Interviewer: The target is an Asp23/Gls24 family envelope stress response protein from Coriobacteriales, possibly one domain of it.

Target sequence: MADDIQIDGFSISNNVLASIVTVAAEKVDGVAYVNGHNVATSLITMFTARPTVTDDTVTCEVMDGKLDITLPVAVFFGFTFPEVAEDIREAVCEAIETQVGVGVNAVNIRIDDLIFPKE

Starting minibinder: SPVRKKLTKEERDILFKFLKKNPKIRKEVEFINYMMIKMETFEEARIAYILSVRLIESVKDPEAKEIIKIYLEANFEFAVVQLLKKHGFKVPNQ

A model of the two together, with the target as the first chain:
């Protein structure tokens, strides 16, 4: 069973929240992809005793009945990082409030990769 | 004065047309932005800043120069905040 998040007496799958967030973010101009949870990478990091590449995946935490969301993303060259980050935050907040019905306290965007489109 | 954070569609089109005509400058902009994303130390941030300033100064076309300046400055500010977070500093959400 995937870890669930408790909000106002409801239990919501972390995987469902991550999927909603990912779909919303990937519709934003300038976003190449949102990093997903990589189980194999996590196991390799654990067994090799290397510094964890922490937050490779979407995370959602509850703070005072609202969500704190962290998204690692890859962006296309030519879009400014703050523009893409603000657009992602707006899209994610709208999606969570509309589809889940809870407030969002923070959306923290981490840009981990830059994708150069072919000409 | 505050740093601009966005390019318009027209400015983005101008940027791409300029970089297509100037592949050496394109490679330099690409490298600097990649460095901003991957930097782990504040010395690397200092290097990225210096390279940005030098590149902007080297661009002769005044319109392209201004657009590249906006692009690099906006990305550098974001990248420095991201670097601070990697080192455990408390920073505003972005």
């Amino acid at each position: 069973m995937a870890d669930d998040i408790q909000i106002d007496g409801f239990s919501i799958s972390n995987n469902v929240l991550a999927s909603i967030v990912t779909v919303a973010a990937e519709k934003v101009d300038g976003v190449a992809y949102v990093n997903g949870h990589n189980v194999a990478t996590s196991l390799i990091t654990m067994f090799t005793a290397r510094p964890t590449v922490t937050d490779d995946t979407v995370t959602c935490e509850v703070m005072d009945g609202k969500l704190d969301i962290t998204l690692p993303v890859a962006v296309f060259f030519g879009f400014t990082f703050p523009e893409v980050a603000e657009d992602i935050r707006e899209a994610v907040c709208e999606a969570i409030e509309t589809q889940v019905g809870v407030g969002v306290n923070a959306v923290n965007i981490r840009i981990d990769d830059l994708i150069f489109p072919k000409e | 004065s505050p740093v601009r954070k966005k390019l318009t569609k027209e400015e983005r089109d101008i940027l791409f047309k300029f970089l297509k005509k100037n592949p050496k400058i394109r490679k330099e902009v690409e490298f600097i932005n990649y460095m901003m994303i991957k930097m782990e130390t504040f010395e690397e941030a200092r290097i990225a800043y210096i390279l940005s300033v030098r590149l902007i100064e080297s661009v002769k076309d005044p319109e392209a120069k201004e657009i590249i300046k906006i692009y690099l400055e906006a990305n550098f500010e974001f990248a420095v905040v991201q670097l601070l977070k990697k080192h455990g500093f408390k920073v505003p959400n972005q």

Designer: All structures and outcomes here are computed, with no experimental backing.

Interviewer: Explain what the first replacement in the binder, p.Ala74Asp, does to binding.

Designer: Predicted binding is essentially unchanged. In the binder's fourth helix, aspartate rests against target Thr80 and Pro82 just as alanine does. The starting design remains the template, the best design so far, on which each step builds.

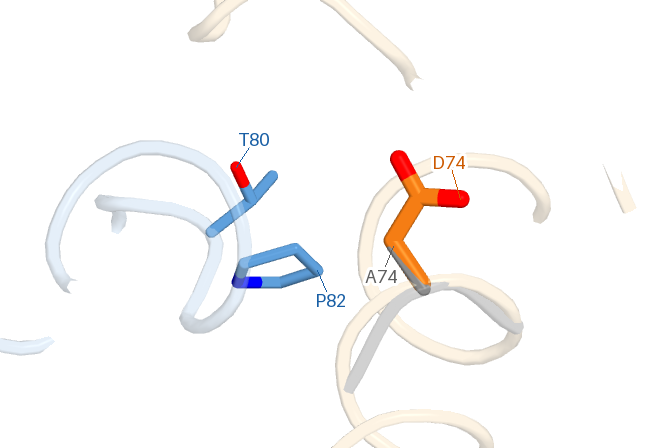
Binder p.Ala74Asp is shown with the old side chain gray, the new one orange, and target Thr80 and Pro82 blue. The close-ups each come from a single predicted structure, whose polar contacts are dashed; the text counts only contacts that most of the models share.

Interviewer: Judge p.Tyr34Phe: does binding drop?

Designer: No, it is predicted to hold steady, so the template stays. This second-helix residue only grazes target Leu114 as tyrosine, and Asp113 and Leu114 as phenylalanine. The hydroxyl seems dispensable here.

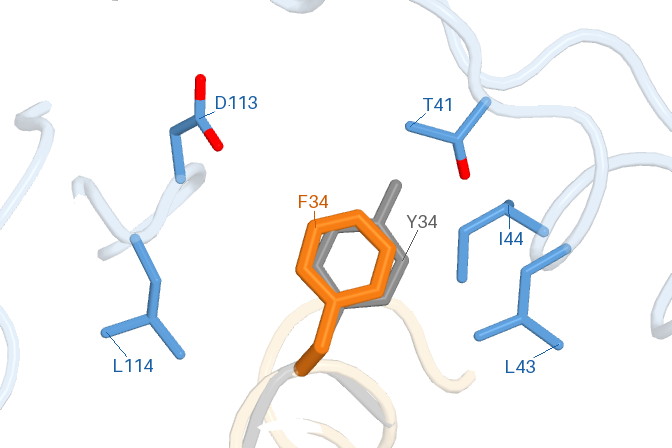
Binder p.Tyr34Phe is shown with target Asp113 and Leu114, the old binder overlaid on the new pose.

Interviewer: Does p.Gln82Leu improve affinity?

Designer: No, predicted affinity drops, and we keep glutamine. From the fourth helix, it lies against target Arg110 and hydrogen-bonds to the backbone of Ile111. Leucine merely brushes target Ile109, and binder Lys38 also loses its bond to the target's Asp112 backbone. A hydrocarbon side chain cannot satisfy a strand's polar backbone, which may explain the decline.

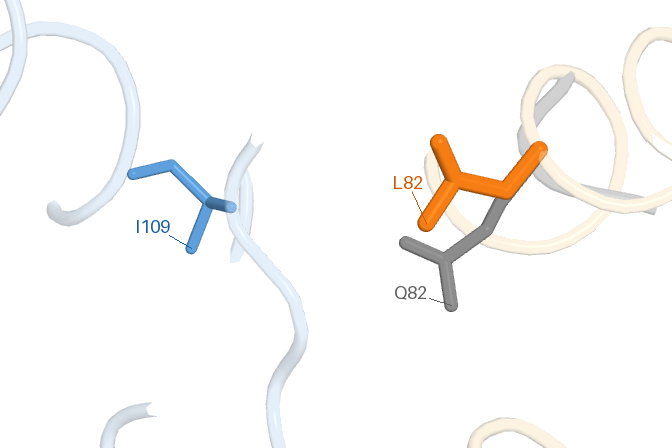
Binder p.Gln82Leu is shown with target Ile109, the old binder overlaid on the new pose.

Interviewer: Do p.Lys6Glu, p.Arg12Val and p.Phe78Gln together make the binder stickier?

Designer: No, it is predicted to be far less sticky, and all are discarded. The variant has no reliable pose. In the template, binder Lys6 touches target Glu83, Arg12 forms a salt bridge with it, and Phe78 sits against target Phe81, Pro82, Ala85 and Ile111. Charge repulsion and lost hydrophobic packing are both plausible, but the replacements cannot be separated.

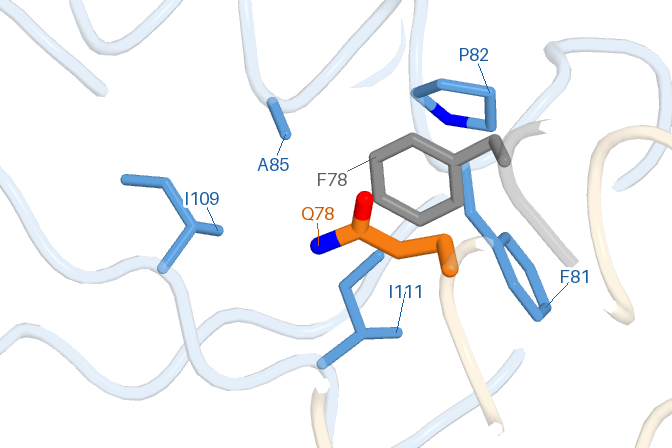
Binder p.Phe78Gln is shown with target Phe81, Pro82, Ala85, Ile109 and Ile111.

Interviewer: What does p.Ala74Gly do to binding?

Designer: It leaves modelled binding about the same, and alanine stays. Glycine gives up target Thr80 and hardly reaches Pro82, while binder Phe78 picks up target Ile109. Alanine's methyl apparently contributes little.

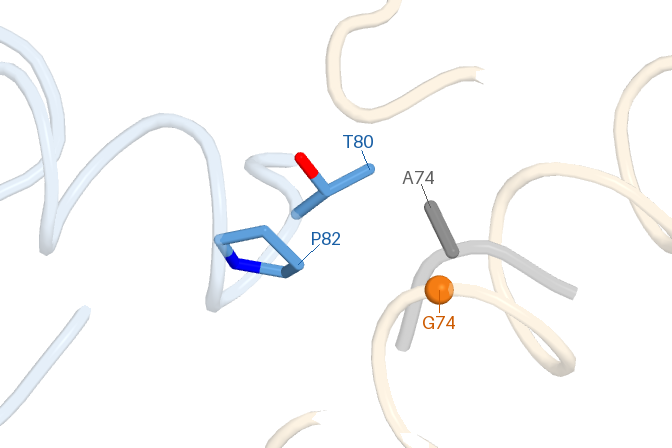
Binder p.Ala74Gly is shown with target Thr80 and Pro82.

Interviewer: Does binding drop with p.Tyr71Arg?

Designer: Yes, it is predicted to drop, so tyrosine stays. In the fourth helix, it covers the target loop from Phe77 to Thr80 and hydrogen-bonds to the Gly78 backbone. Arginine keeps only the Phe77 contact. A charged group probably suits this largely nonpolar surface poorly.

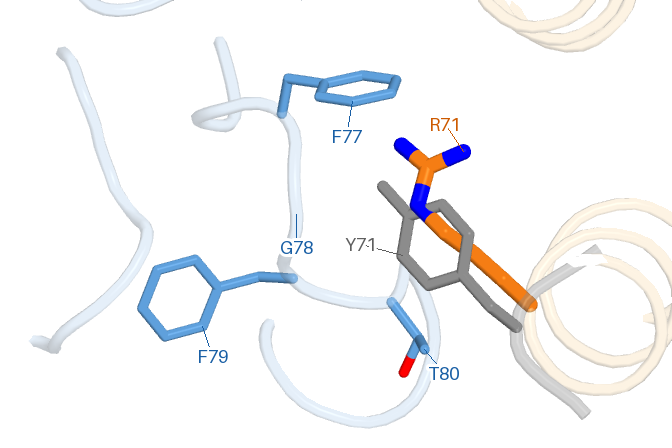
Binder p.Tyr71Arg is shown with target Phe77, Gly78, Phe79 and Thr80.

Interviewer: Does affinity improve with p.Gln94Ala?

Designer: No, predicted affinity is steady, and the template stands. The binder's terminal glutamine only skims target Ala85 and Ile109, and alanine makes no lasting contact. The salt bridge from binder Arg12 to target Glu83 also disappears, suggesting that it is not essential.

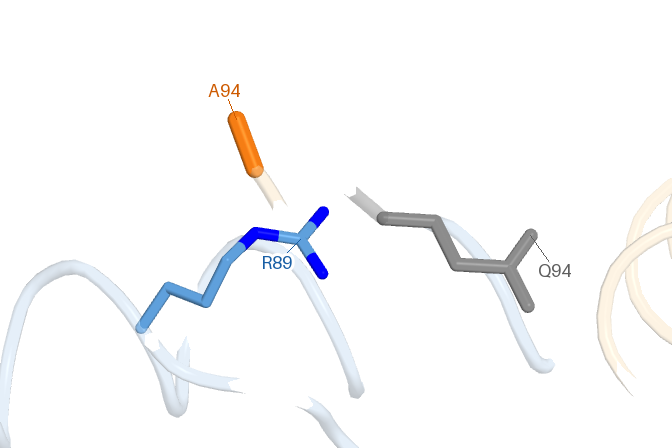
Binder p.Gln94Ala is shown with target Arg89, the old binder overlaid on the new pose.

Interviewer: Is the binder stickier with p.Arg12Lys and p.Glu30Asp?

Designer: No, far less sticky in the prediction, so neither is kept. In the first helix, lysine retains arginine's contacts with target Glu83 and Phe79 but loses Gly78. In the second, aspartate keeps target Phe116 but loses Phe77. Binder Tyr71 also loses its bond to target Gly78. Both replacements preserve charge, so reach and shape probably matter, though either could be responsible.

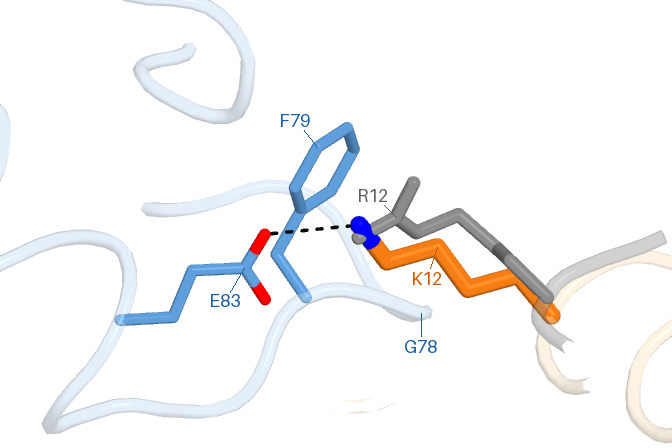
Binder p.Arg12Lys is shown with target Gly78, Phe79 and Glu83.

Interviewer: Explain the effect of p.Ile37Met.

Designer: It impairs predicted binding, and isoleucine stays. From the second helix, isoleucine nestles against target Phe81 and the stretch from Ile111 to Leu114. Methionine loses Asp112 and Leu114, and neighbouring binder Lys38 loses its bond to the target backbone. A compact, branched side chain seems to fit better than a flexible one.

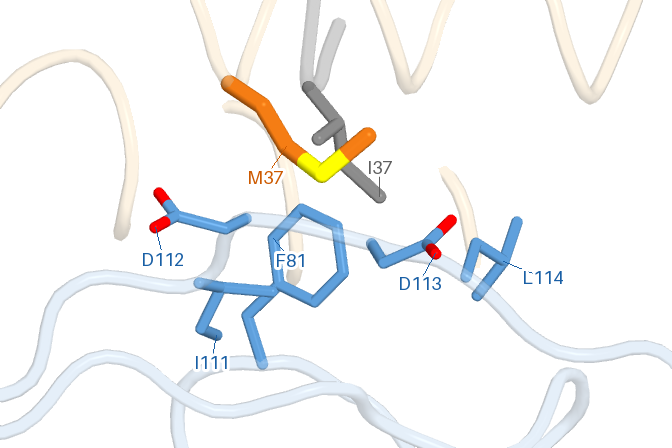
Binder p.Ile37Met is shown with target Phe81 and Ile111 through Leu114.

Interviewer: Judge p.Phe78Ala: does binding drop?

Designer: Yes, predicted binding falls sharply, so we keep phenylalanine. Alanine still meets target Phe81 and Pro82 but cannot reach Ala85 or Ile111. With nothing else replaced, this points to the fourth-helix ring as a hydrophobic anchor between the target's helix and strand.

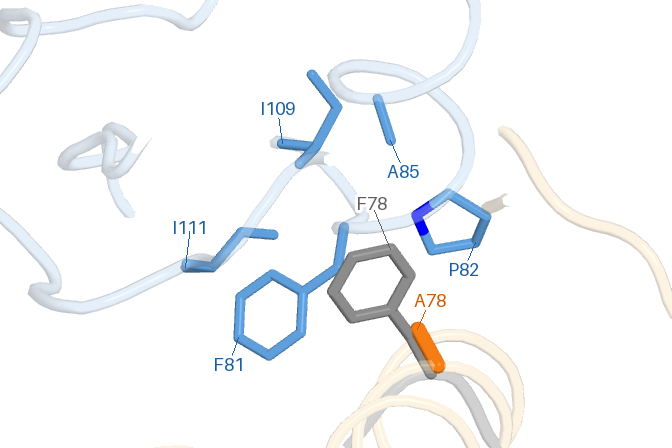
Binder p.Phe78Ala is shown with target Phe81, Pro82, Ala85, Ile109 and Ile111.

Interviewer: Do p.Lys5Arg and p.Gln94Arg improve affinity?

Designer: No, computed affinity barely moves, and neither is adopted. In the binder's opening loop, Arg5 keeps lysine's contact with target Pro82 and its hydrogen bond to Thr80, though it sits near the like-charged target Arg89. That bond uses the binder's backbone, which may explain the tolerance. Binder Arg94 finds no stable partner.

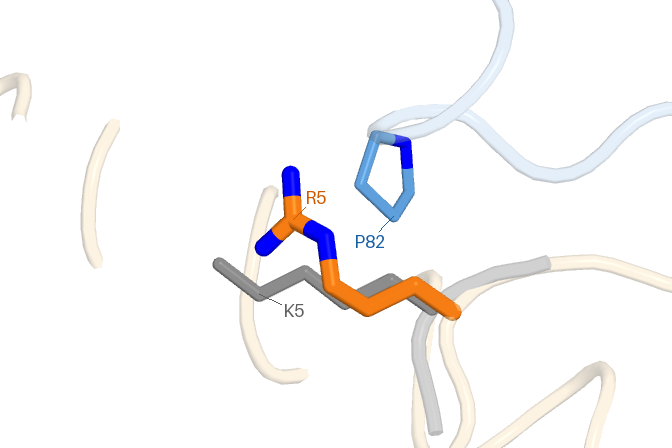
Binder p.Lys5Arg is shown with target Pro82.

Interviewer: Do p.Ala74Ile and p.Gln82Arg make it stickier?

Designer: No, it is expected to be much less sticky, and the template stays. Binder Ile74 keeps alanine's contacts with target Thr80 and Pro82. Binder Arg82 bonds to the target backbone at Ile109 instead of Ile111 and leaves Arg110. The earlier leucine result casts suspicion on losing glutamine, but isoleucine's bulk could also contribute.

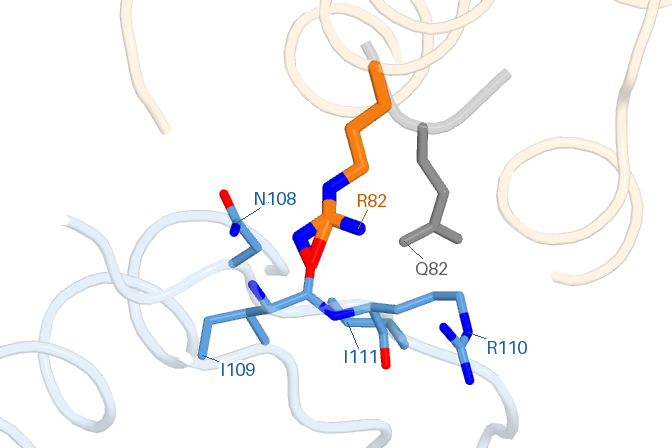
Binder p.Gln82Arg is shown with target Asn108 through Ile111.

Interviewer: What does p.Tyr71Met do to binding?

Designer: It enhances predicted binding, and this variant becomes the template. Methionine touches target Phe77 and Gly78 but gives up Phe79, Thr80 and tyrosine's hydrogen bond. Elsewhere, binder Arg26 gains a bond to the target's Pro117 backbone, and binder Tyr34 meets target Phe116. The local contacts don't explain the gain, although methionine, unlike arginine, brings no charge to this loop.

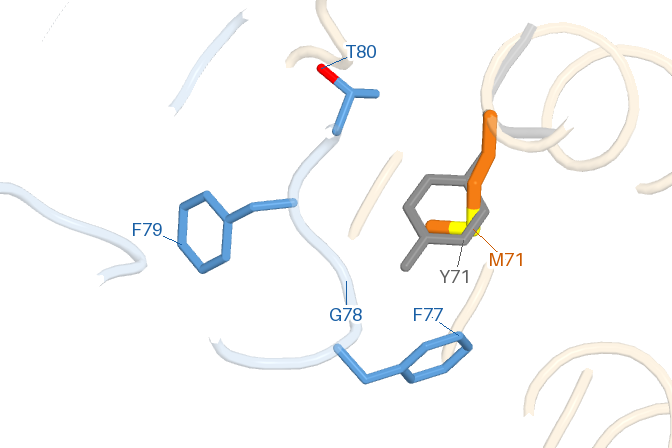
Binder p.Tyr71Met is shown with target Phe77, Gly78, Phe79 and Thr80.

Interviewer: Does binding drop with p.Glu30Arg and p.Asn75Leu?

Designer: Yes, steeply in the prediction, so both are dropped. Binder Arg30 keeps target Phe116 but loses Phe77. Binder Asn75, in the fourth helix, lies against target Phe81 and hydrogen-bonds to its backbone, whereas leucine makes no steady contact. Losing that bond is a plausible cause, but so is the charge reversal.

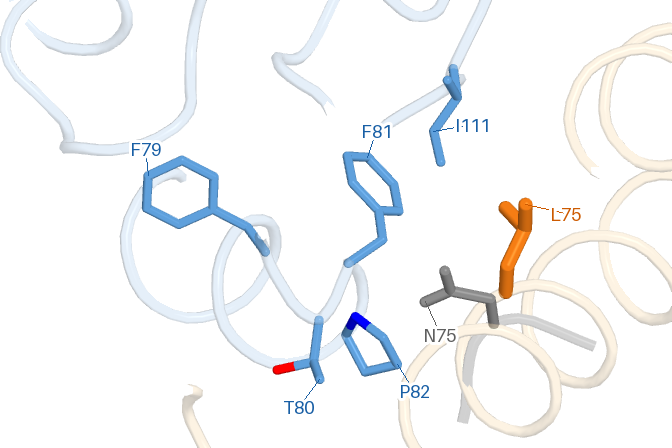
Binder p.Asn75Leu is shown with target Phe79, Thr80, Phe81, Pro82 and Ile111.

Interviewer: Does affinity improve with p.Arg12Ala, p.Arg26Ser and p.Met36Ala?

Designer: No, predicted affinity drops a long way, and the template holds. Binder Arg12 loses target Gly78 and Phe79, while binder Arg26, in the second helix, loses Pro117 and Glu119. Binder Met36 only grazes target Phe81 to begin with. None of the shorter side chains keeps a steady contact. The arginines look like the larger loss, but this step doesn't isolate them.

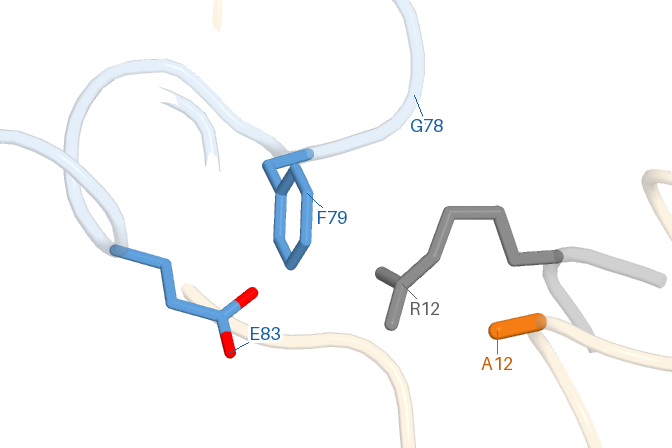
Binder p.Arg12Ala is shown with target Gly78, Phe79 and Glu83.

Interviewer: Is it stickier with p.Lys6Arg, p.Leu19Val and p.Asn33Leu?

Designer: Yes, it is predicted to be stickier, and all three join the template. Where lysine only touches target Glu83, binder Arg6 forms salt bridges with Glu83, Glu86 and Asp87. In the first helix, Val19 keeps leucine's contact with target Phe77. In the second, Leu33 settles against target Phe77 and Leu114, which asparagine scarcely reaches. Better charge pairing and hydrophobic contact may both help, but no single replacement can take the credit.

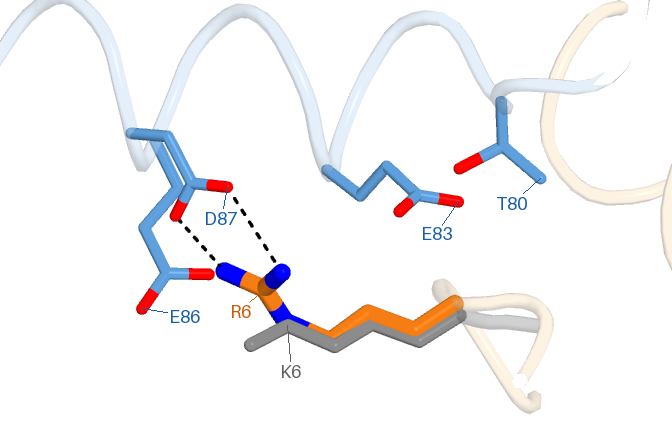
Binder p.Lys6Arg is shown with target Thr80, Glu83, Glu86 and Asp87.

Interviewer: Explain what p.Met71Tyr and p.Phe78Trp do together.

Designer: They enhance predicted binding, and both are kept. Binder Met71 touches only target Phe77 in this template, while tyrosine again spans Phe77 to Thr80 and bonds to the Gly78 backbone. Binder Trp78 keeps phenylalanine's partners and adds target Ile109, although binder Gln82 loses target Arg110 and Ile111. The larger ring plausibly fills the hydrophobic patch better. Since the pair comes together, it does not show that tyrosine now beats methionine.

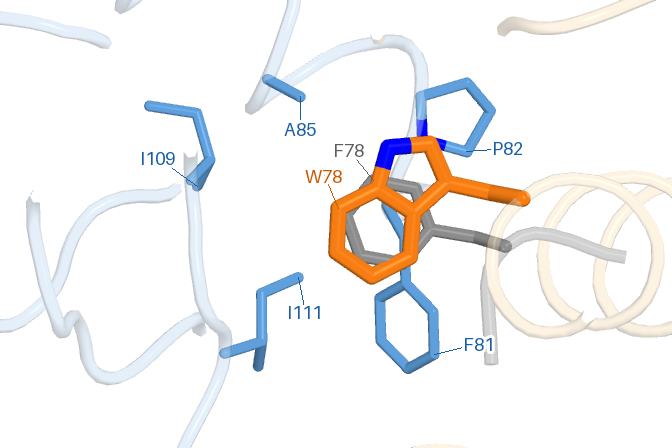
Binder p.Phe78Trp is shown with target Phe81, Pro82, Ala85, Ile109 and Ile111.

Interviewer: Which design is best overall?

Designer: This last one, with a confidently modelled interface and far better predicted binding than the start. It carries p.Lys6Arg, p.Leu19Val, p.Asn33Leu and p.Phe78Trp, with position 71 back to tyrosine.

Final sequence: SPVRKRLTKEERDILFKFVKKNPKIRKEVEFILYMMIKMETFEEARIAYILSVRLIESVKDPEAKEIIKIYLEANFEWAVVQLLKKHGFKVPNQ

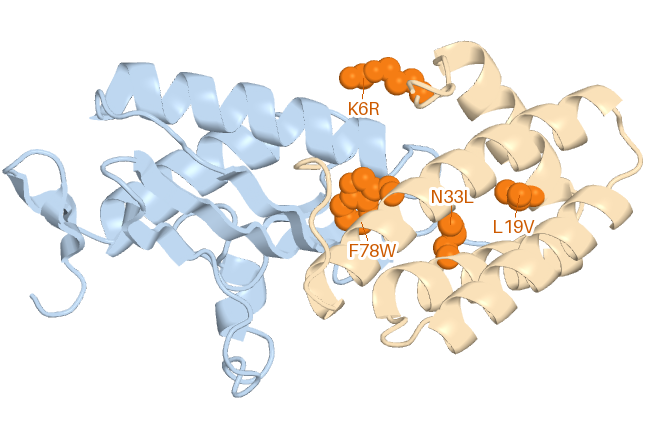
The final complex is shown with the target pale blue, the binder pale orange, and side chains that differ from the start as orange spheres.

Interviewer: What does this target want from a binder?

Designer: The predictions favor a large aromatic residue at binder position 78, against target Phe81, Pro82, Ala85, Ile109 and Ile111, with branched Ile37 nearby. They favor tyrosine or methionine at binder position 71, over the target's Phe77 loop. The best design also surrounds target Phe77 with hydrophobic residues, including Val19 and Leu33, and sets Arg6 against the acidic target Glu83, Glu86 and Asp87.

Binder Arg12, Arg26, Glu30 and Asn75 seem worth keeping, though each is only replaced in combination. Binder Gln82 is preferred to leucine in the starting design, even though its hydrogen bond is absent at the end. Binder positions 5, 34 and 94 tolerate the replacements tried, and 74 accepts glycine or aspartate.

The predictions argue against shrinking binder residue 78, putting arginine at 71 or methionine at 37, and assuming that side chains of the same charge are interchangeable.